Client: Helices rich in lysine and glutamate are comfortable in water, so a binder has to make up for the water it strips from them. How does an antibody Fv manage that on this helix-turn-helix domain protein from Bacillota?

The target sequence is: MNVNKLKGKIVENEMNIRELAEKIGVDRSTLYRKLNNKGDTLSIKEANRIVYVLNLTKEEATAIFFNIDVASCAKKESEKGVECF

The starting design is: VH: EVQLVQSGAEVKKPGASVKVSCKASGYTFADSIMHWVRQAPGQGLEWIGGILPSYDTPKYRQKFQGRVTMTADTSTSTVYMELSSLRSEDTAVYYCARTDISADPFSYGFALDVWGQGTLVTVSS VL: DVQVTQSPSSLSASVGDRVTITCRSSQSNPDSDSFISLSWYLHKPGKAPQLLIYEASNRASGVPDRFSGSGSGTDFTLTISSLQPEDFATYYCMQSQFDPSTFGQGTKVEIK

This is the structural model for those sequences.
Amino acid sequence: MNVNKLKGKIVENEMNIRELAEKIGVDRSTLYRKLNNKGDTLSIKEANRIVYVLNLTKEEATAIFFNIDVASCAKKESEKGVECF
Amino acid sequence: EVQLVQSGAEVKKPGASVKVSCKASGYTFADSIMHWVRQAPGQGLEWIGGILPSYDTPKYRQKFQGRVTMTADTSTSTVYMELSSLRSEDTAVYYCARTDISADPFSYGFALDVWGQGTLVTVSS
Amino acid sequence: DVQVTQSPSSLSASVGDRVTITCRSSQSNPDSDSFISLSWYLHKPGKAPQLLIYEASNRASGVPDRFSGSGSGTDFTLTISSLQPEDFATYYCMQSQFDPSTFGQGTKVEIK
Repeated sequence: MNVNKLKGKIVENEMNIRELAEKIGVDRSTLYRKLNNKGDTLSIKEANRIVYVLNLTKEEATAIFFNIDVASCAKKESEKGVECF
Repeated sequence: EVQLVQSGAEVKKPGASVKVSCKASGYTFADSIMHWVRQAPGQGLEWIGGILPSYDTPKYRQKFQGRVTMTADTSTSTVYMELSSLRSEDTAVYYCARTDISADPFSYGFALDVWGQGTLVTVSS
Repeated sequence: DVQVTQSPSSLSASVGDRVTITCRSSQSNPDSDSFISLSWYLHKPGKAPQLLIYEASNRASGVPDRFSGSGSGTDFTLTISSLQPEDFATYYCMQSQFDPSTFGQGTKVEIK
């Protein structure tokens, strides 16, 4: 996950990490720790909530969250044929 | 089966408020964004706002800001939309609709994949 | 708000006709090749709207393959390759990339 790009988007949306945590239903200290851990523990659901709250485009979301599902799993409808390890 | 079931039709006077409910079933309530869309007679579809139900995080179209409140009750898997200071031009069918955020990254571009049956709200003197 | 304009506002067609509806968004992201998240809906009187196409070109589950979507940037198209009796309805596009989400004004497809 590109944590710095995400932090930039938070600031562009006139928010801070505390406000984002409240809007996506994550405890403030938990979100802060996840971001300091390069976002390795963010779920698909959490990423999608962030995309919604920050109004991220598909390209922006891909650039930020590529380590979650987009980078590690197939992006096509034939997900079964793509390596996810 | 994923279903959204809305409360029944309402008749209101100008200046009153209406609260429409939308009960979700067949999926995990927290795994969606719930939207409200209306259609006035002879008009197209109009997005009102959306909410992250388990986190009570609403977003409203500016036109409705100050008159609309969206809330959720996780214990009953129900989303509510309350519209206040009603006018005759608020007469419409009001729909809830969901975006599934659980399976695919980027939520299908936040498309509205399941819709409630609609609730007619009539505002007349 | 991002304006979304459909063309035509209405059309008359016969069963078997090819129908094309266009949707133009007033804004795209000028710093990327990304398109606006755009979806298409079918709406019949007395029924809830039905999702046909998401992300401009992907058919929703259970939608017949006579429905297809295309486009990028600001210009998008819904095509019905061979119109069926159940396809007479009003069609809406919706952009959901820029807050607030906005619908086109609708295109009514009527029987000729």

Consultant: All the structures and outcomes here are computed predictions, not measurements. Numbering runs sequentially along each chain, not by an antibody convention. The starting design has no reliable placement on the target.

Client: Take heavy I33→L, heavy F110→V and light N29→D. Does that design match, exceed or fall short of the start?

Consultant: Its predicted binding falls short. The swaps reshape a hydrophobic side chain in CDR-H1, remove a ring from CDR-H3 and add a negative charge to CDR-L1. Neither design docks convincingly, so contacts cannot explain the difference. The start stays.

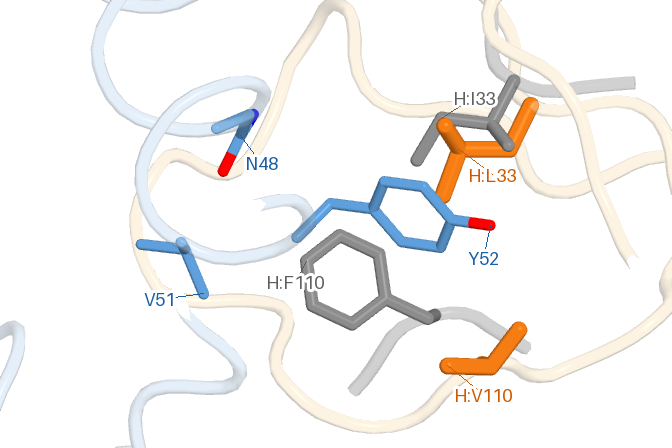
Heavy I33→L and F110→V near target N48, V51 and Y52, with old side chains gray, new ones orange and target residues blue. Only one of the repeated predictions is pictured each time, with dashes for its possible hydrogen bonds; the description keeps to bonds found in a majority of the models.

Client: Is heavy L52→E with light S34→Y an upgrade or a downgrade?

Consultant: A predicted downgrade. CDR-H2 trades a hydrophobic side chain for an acid, and CDR-L1 gains a bulky ring. The placement remains uncertain, leaving no contact to blame, and neither swap is kept.

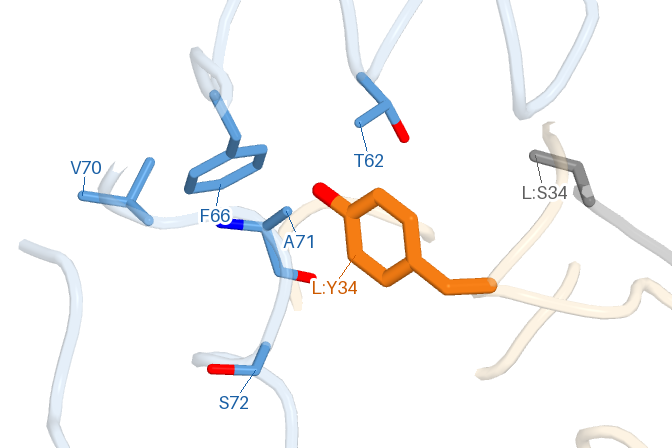
Light S34→Y near target T62, F66 and V70, with the old binder overlaid on the new pose.

Client: What happens to affinity with heavy Y55→L, T57→S and D104→N?

Consultant: Predicted affinity falls. Two CDR-H2 side chains shrink and CDR-H3 loses a charge, but there is still no trustworthy interface to interpret. The start remains the best design so far.

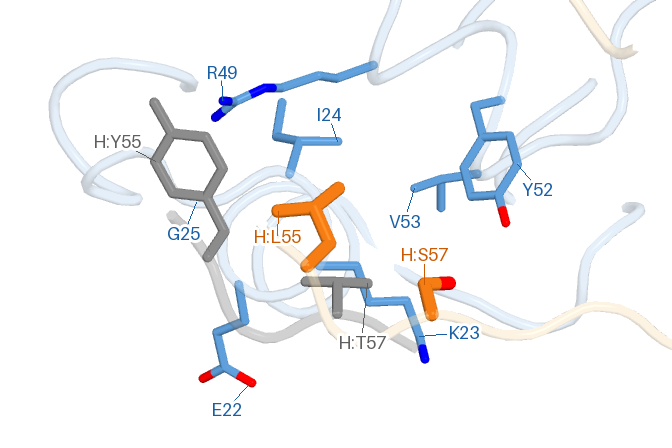
Heavy Y55→L and T57→S near target K23, I24, G25 and Y52.

Client: How does heavy Y55→P alone compare with the start?

Consultant: It exceeds the start in predicted binding and becomes the best design so far. A defined pose appears, with heavy P55 in CDR-H2 resting against target K23 and G25. Proline is compact and restricts the backbone, while the target's glycine has no side chain to block a close approach. The loop may therefore be held in a shape that fits this spot.

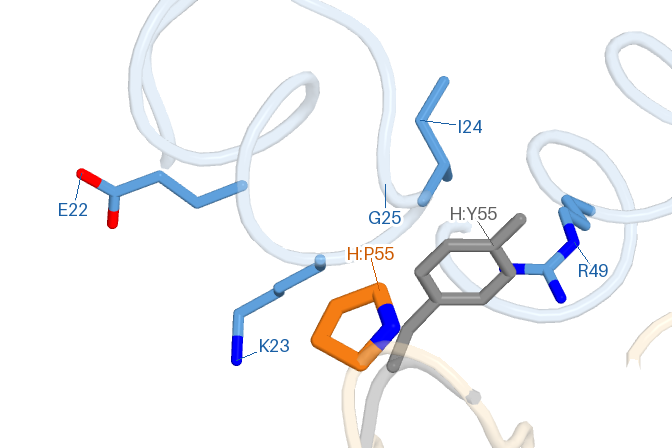
Heavy Y55→P near target K23, I24 and G25, with the old binder overlaid on the new pose.

Client: Building on that, are light I36→N and P100→L a step up or down?

Consultant: Neither; the prediction is a sideways move, and they are left out. These CDR-L1 and CDR-L3 positions have no lasting contact before or after. The pose shifts, so that heavy D31 meets target K45 while heavy F110 leaves target V51, among other exchanges that may cancel out.

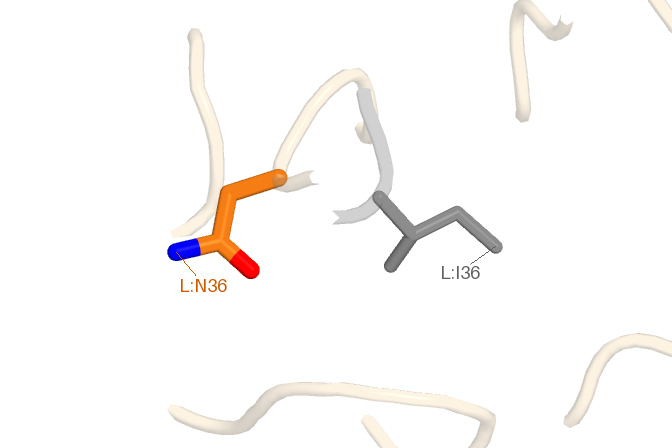
Light I36→N, with the old binder overlaid on the new pose and no target residue close enough to draw.

Client: What do heavy I101→W and light Q97→R, F98→G and D99→P do to affinity?

Consultant: Predicted affinity rises, and all four carry forward. In CDR-H3, heavy I101 lies against target N48 and R49. The tryptophan keeps its backbone hydrogen bond to target N48, adds a bond to that residue's backbone, and covers target N48, V51 and Y52. A broad ring with a hydrogen-bond donor plausibly suits this partly polar, partly hydrophobic patch.

In CDR-L3, light 97 loses its contact with target T57, light 98 stays clear, and light 99 moves from target N55 to Y52. The pose also shifts, bringing heavy T57 onto target Y52 and taking heavy F110 off it. No one swap can take the credit.

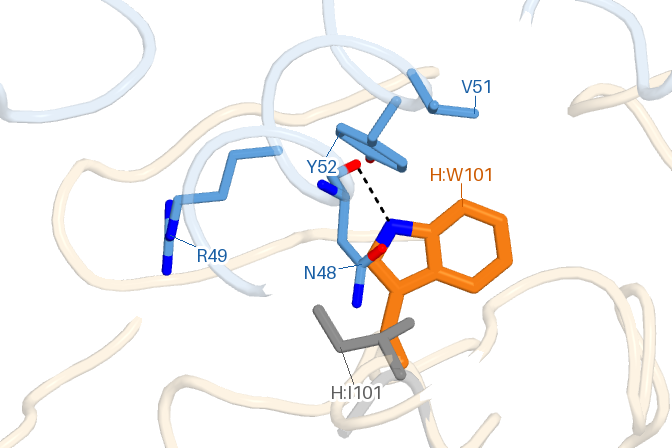
Heavy I101→W near target N48, R49, V51 and Y52, with the old binder overlaid on the new pose.

Client: Where does a design with heavy D31→G, I51→Q, L52→Y and P105→Y stand against the best so far?

Consultant: Far short in predicted binding, with no dependable pose, so it is dropped. Beforehand, heavy D31 forms a salt bridge with target K45, heavy I51 grazes target Y52, heavy L52 sits against target R49 and Y52, and heavy P105 meets target N48. Losing the charge pair or crowding the leucine's site could each hurt, but the effects cannot be separated.

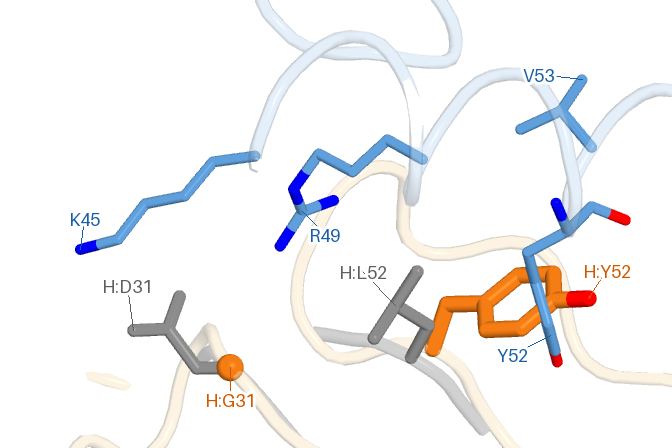
Heavy L52→Y and D31→G near target K45, R49 and Y52, with the variant overlaid on the earlier pose.

Client: Upgrade or downgrade for heavy T57→M with K59→Q?

Consultant: A large predicted downgrade, and neither is kept. Both original CDR-H2 residues touch and hydrogen-bond with target Y52, and heavy K59 also bonds to target N55. After the swaps, the binder has no clear placement. Disruption of this polar network is a likely cause, though either swap could be responsible.

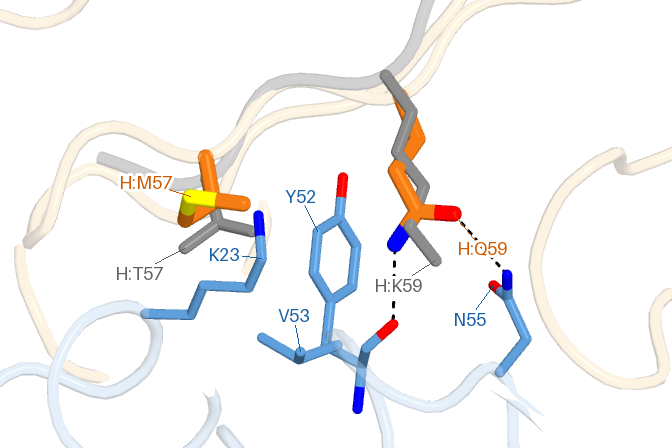
Heavy T57→M and K59→Q near target K23, Y52, V53 and N55.

Client: How does affinity respond to light P100→L by itself?

Consultant: Predicted affinity holds steady, so the best design so far is unchanged. Neither residue engages the target consistently. Elsewhere, heavy K59 gains a bond to the backbone of target V53 and light P99 reaches target N55, while heavy S54 loses its backbone bond to target R49. The position seems tolerant of either side chain.

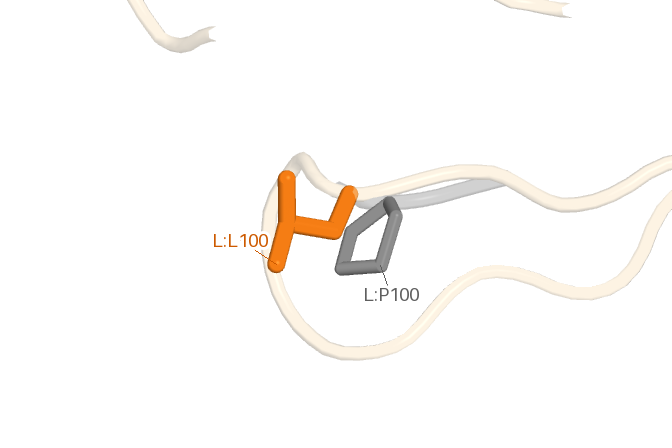
Light P100→L, with no target residue close enough to draw.

Client: Does heavy K59→N match, beat or trail the best design so far?

Consultant: It trails far behind in predicted binding and is set aside. The lysine lies along target Y52, bonding to its backbone and to target N55; with asparagine, no reliable pose remains. This single swap shows that the position matters. Asparagine and the earlier glutamine can both donate hydrogen bonds, so I infer that lysine's reach, its positive charge or both are needed.

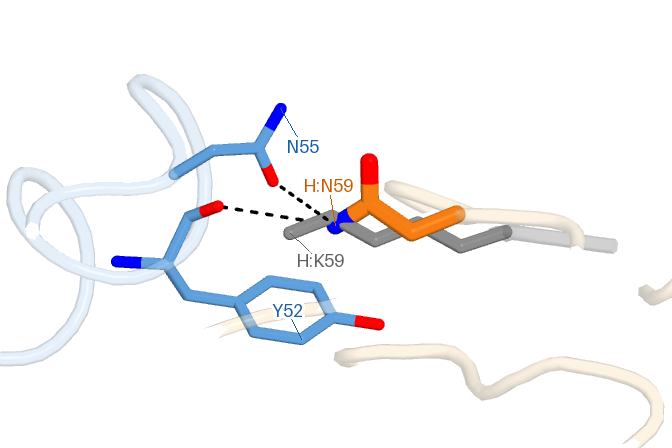
Heavy K59→N near target Y52 and N55.

Client: Are heavy A30→T, heavy S107→F and light P100→L together a gain or a loss?

Consultant: A predicted gain, and all three are kept. In CDR-H1, heavy 30 exchanges a backbone bond to target R49 for a hydrogen bond to target K45, a natural role for threonine's hydroxyl. In CDR-H3, heavy 107 goes from no stable contact to lying against target K76, whose hydrocarbon stem can support a ring. Light 100 still makes no steady contact and its swap is neutral alone, which points to the heavy swaps without distinguishing them.

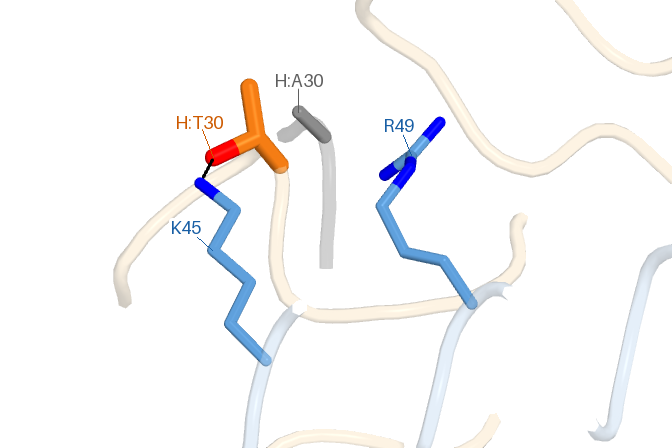
Heavy A30→T near target K45 and R49.

Client: Which way does affinity go with heavy M34→I, P55→F and W101→I, plus light S34→R?

Consultant: Predicted affinity falls, so none carries forward. Back as isoleucine, heavy 101 touches target N48 and R49 but gives up target V51 and Y52 and the bond to the N48 backbone. Heavy F55 still covers target K23 through G25, but leans on target R49 where the proline's backbone bonds to it. Heavy 34 stays out of contact, and light 34 newly brushes target E59. Losing the tryptophan's coverage or the proline's rigidity may matter, though four swaps and a shifted pose leave the cause open.

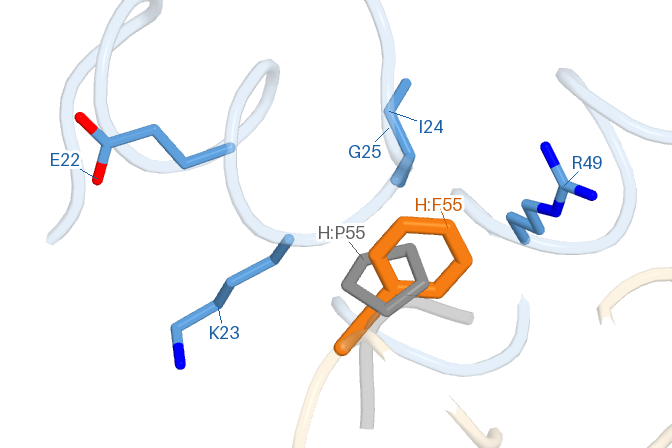
Heavy P55→F near target K23, I24, G25 and R49.

Client: How does heavy F106→N measure up to the best design so far?

Consultant: It falls short in predicted binding, and the phenylalanine stays. That CDR-H3 ring spans target V51, T57, K58 and A61, whereas asparagine reaches only K58. The pose moves, and heavy W101 loses target V51 too. A small polar amide is probably a poor cover for the hydrocarbon surface these residues offer.

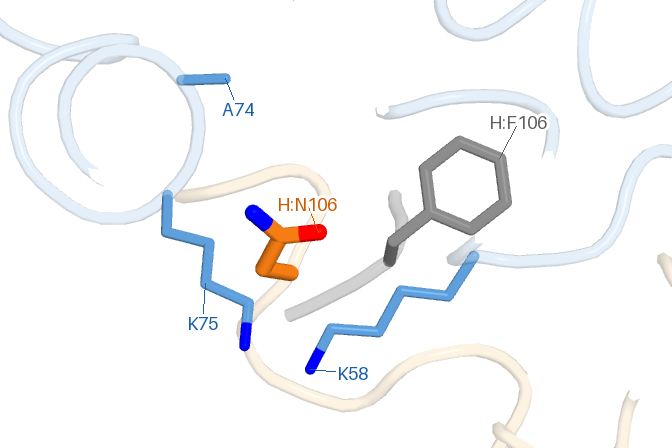
Heavy F106→N near target K58, A74 and K75, with the old binder overlaid on the new pose.

Client: And heavy F106→N paired with light I36→N, upgrade or downgrade?

Consultant: A predicted downgrade, also discarded. In place of the ring's broad contact, heavy N106 only skims target K58, and light 36 has no steady contact in either form. The shifted pose adds some contacts, but heavy W101 loses target V51 and its bond to the backbone of target N48. This fits the same need for hydrophobic bulk at heavy 106.

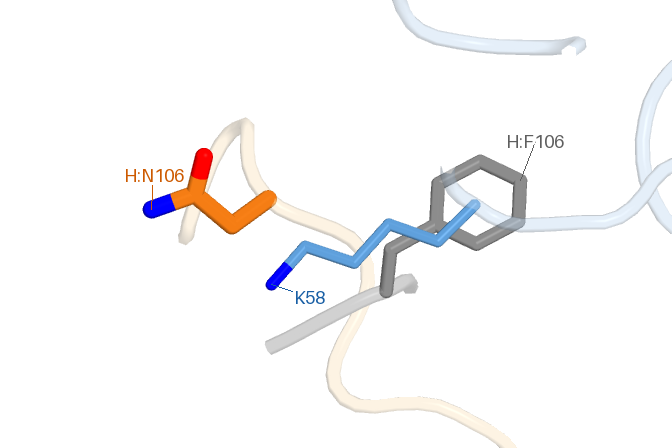
Heavy F106→N near target K58, with the old binder overlaid on the new pose.

Client: What change in affinity comes from heavy D56→G with light I36→N?

Consultant: Predicted affinity rises, and both are kept. Heavy 56 has no lasting contact either way, and light 36 goes from none to grazing target T57, so direct contacts explain little. As the pose shifts, heavy D31 settles against target K45, heavy T57 meets target K23, and the heavy L52 backbone bonds to target Y52. Heavy T30 loses its bond to target K45, and heavy P53 and P55 lose theirs to target R49. Glycine may let CDR-H2 relax, and the earlier designs with light N36 show no gain, but neither swap appears alone.

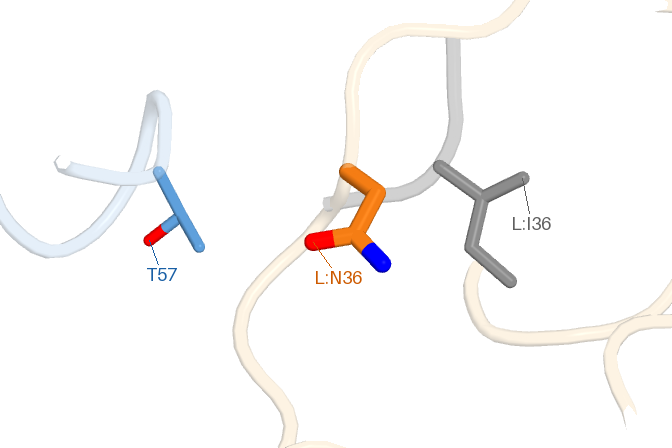
Light I36→N near target T57.

Client: Which design is best overall?

Consultant: That one, with a confidently modelled interface and far better predicted binding than the start. It carries heavy A30→T, Y55→P, D56→G, I101→W and S107→F, with light I36→N, Q97→R, F98→G, D99→P and P100→L.

Its sequence is: VH: EVQLVQSGAEVKKPGASVKVSCKASGYTFTDSIMHWVRQAPGQGLEWIGGILPSPGTPKYRQKFQGRVTMTADTSTSTVYMELSSLRSEDTAVYYCARTDWSADPFFYGFALDVWGQGTLVTVSS VL: DVQVTQSPSSLSASVGDRVTITCRSSQSNPDSDSFNSLSWYLHKPGKAPQLLIYEASNRASGVPDRFSGSGSGTDFTLTISSLQPEDFATYYCMQSRGPLSTFGQGTKVEIK

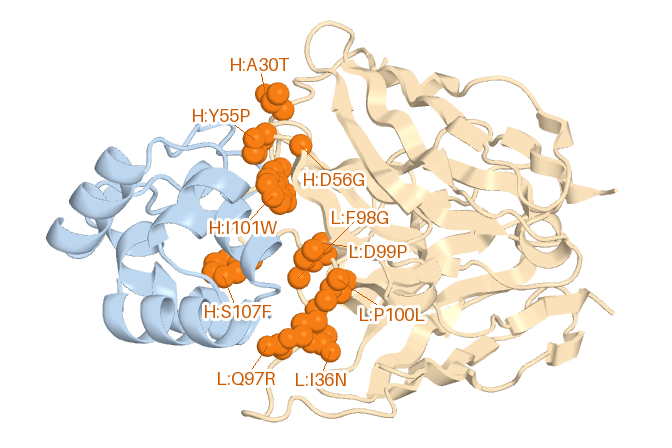
The whole final complex, with the target pale blue, the binder pale orange and side chains that differ from the start as orange spheres.

Client: So what does this target want from a binder?

Consultant: The predictions favor aromatic cover from CDR-H3. In the final model, heavy W101 lies on target N48, R49 and Y52, heavy F106 on target A47, V51, A61 and F65, heavy F107 on target K58 and T62, and heavy F110 on target V51 and Y52. In CDR-H2, they favor a compact proline at heavy 55 against target K23 through G25, and a long, positive lysine at heavy 59 reaching target Y52, V53 and N55. Heavy L52 and T57 help enclose target Y52.

Opposite charges pair up around that center: heavy D31 with target K45, light E55 with target K58, and light R97 with target E60, although that arginine also sits near the like charge of target K9.

Single swaps support heavy P55, K59 and F106; the rest relies on grouped swaps and modelled contacts. The predictions argue against short neutral amides at heavy 59 and 106 and, less directly, against a bulky aromatic ring at heavy 55 or a smaller side chain at heavy 101.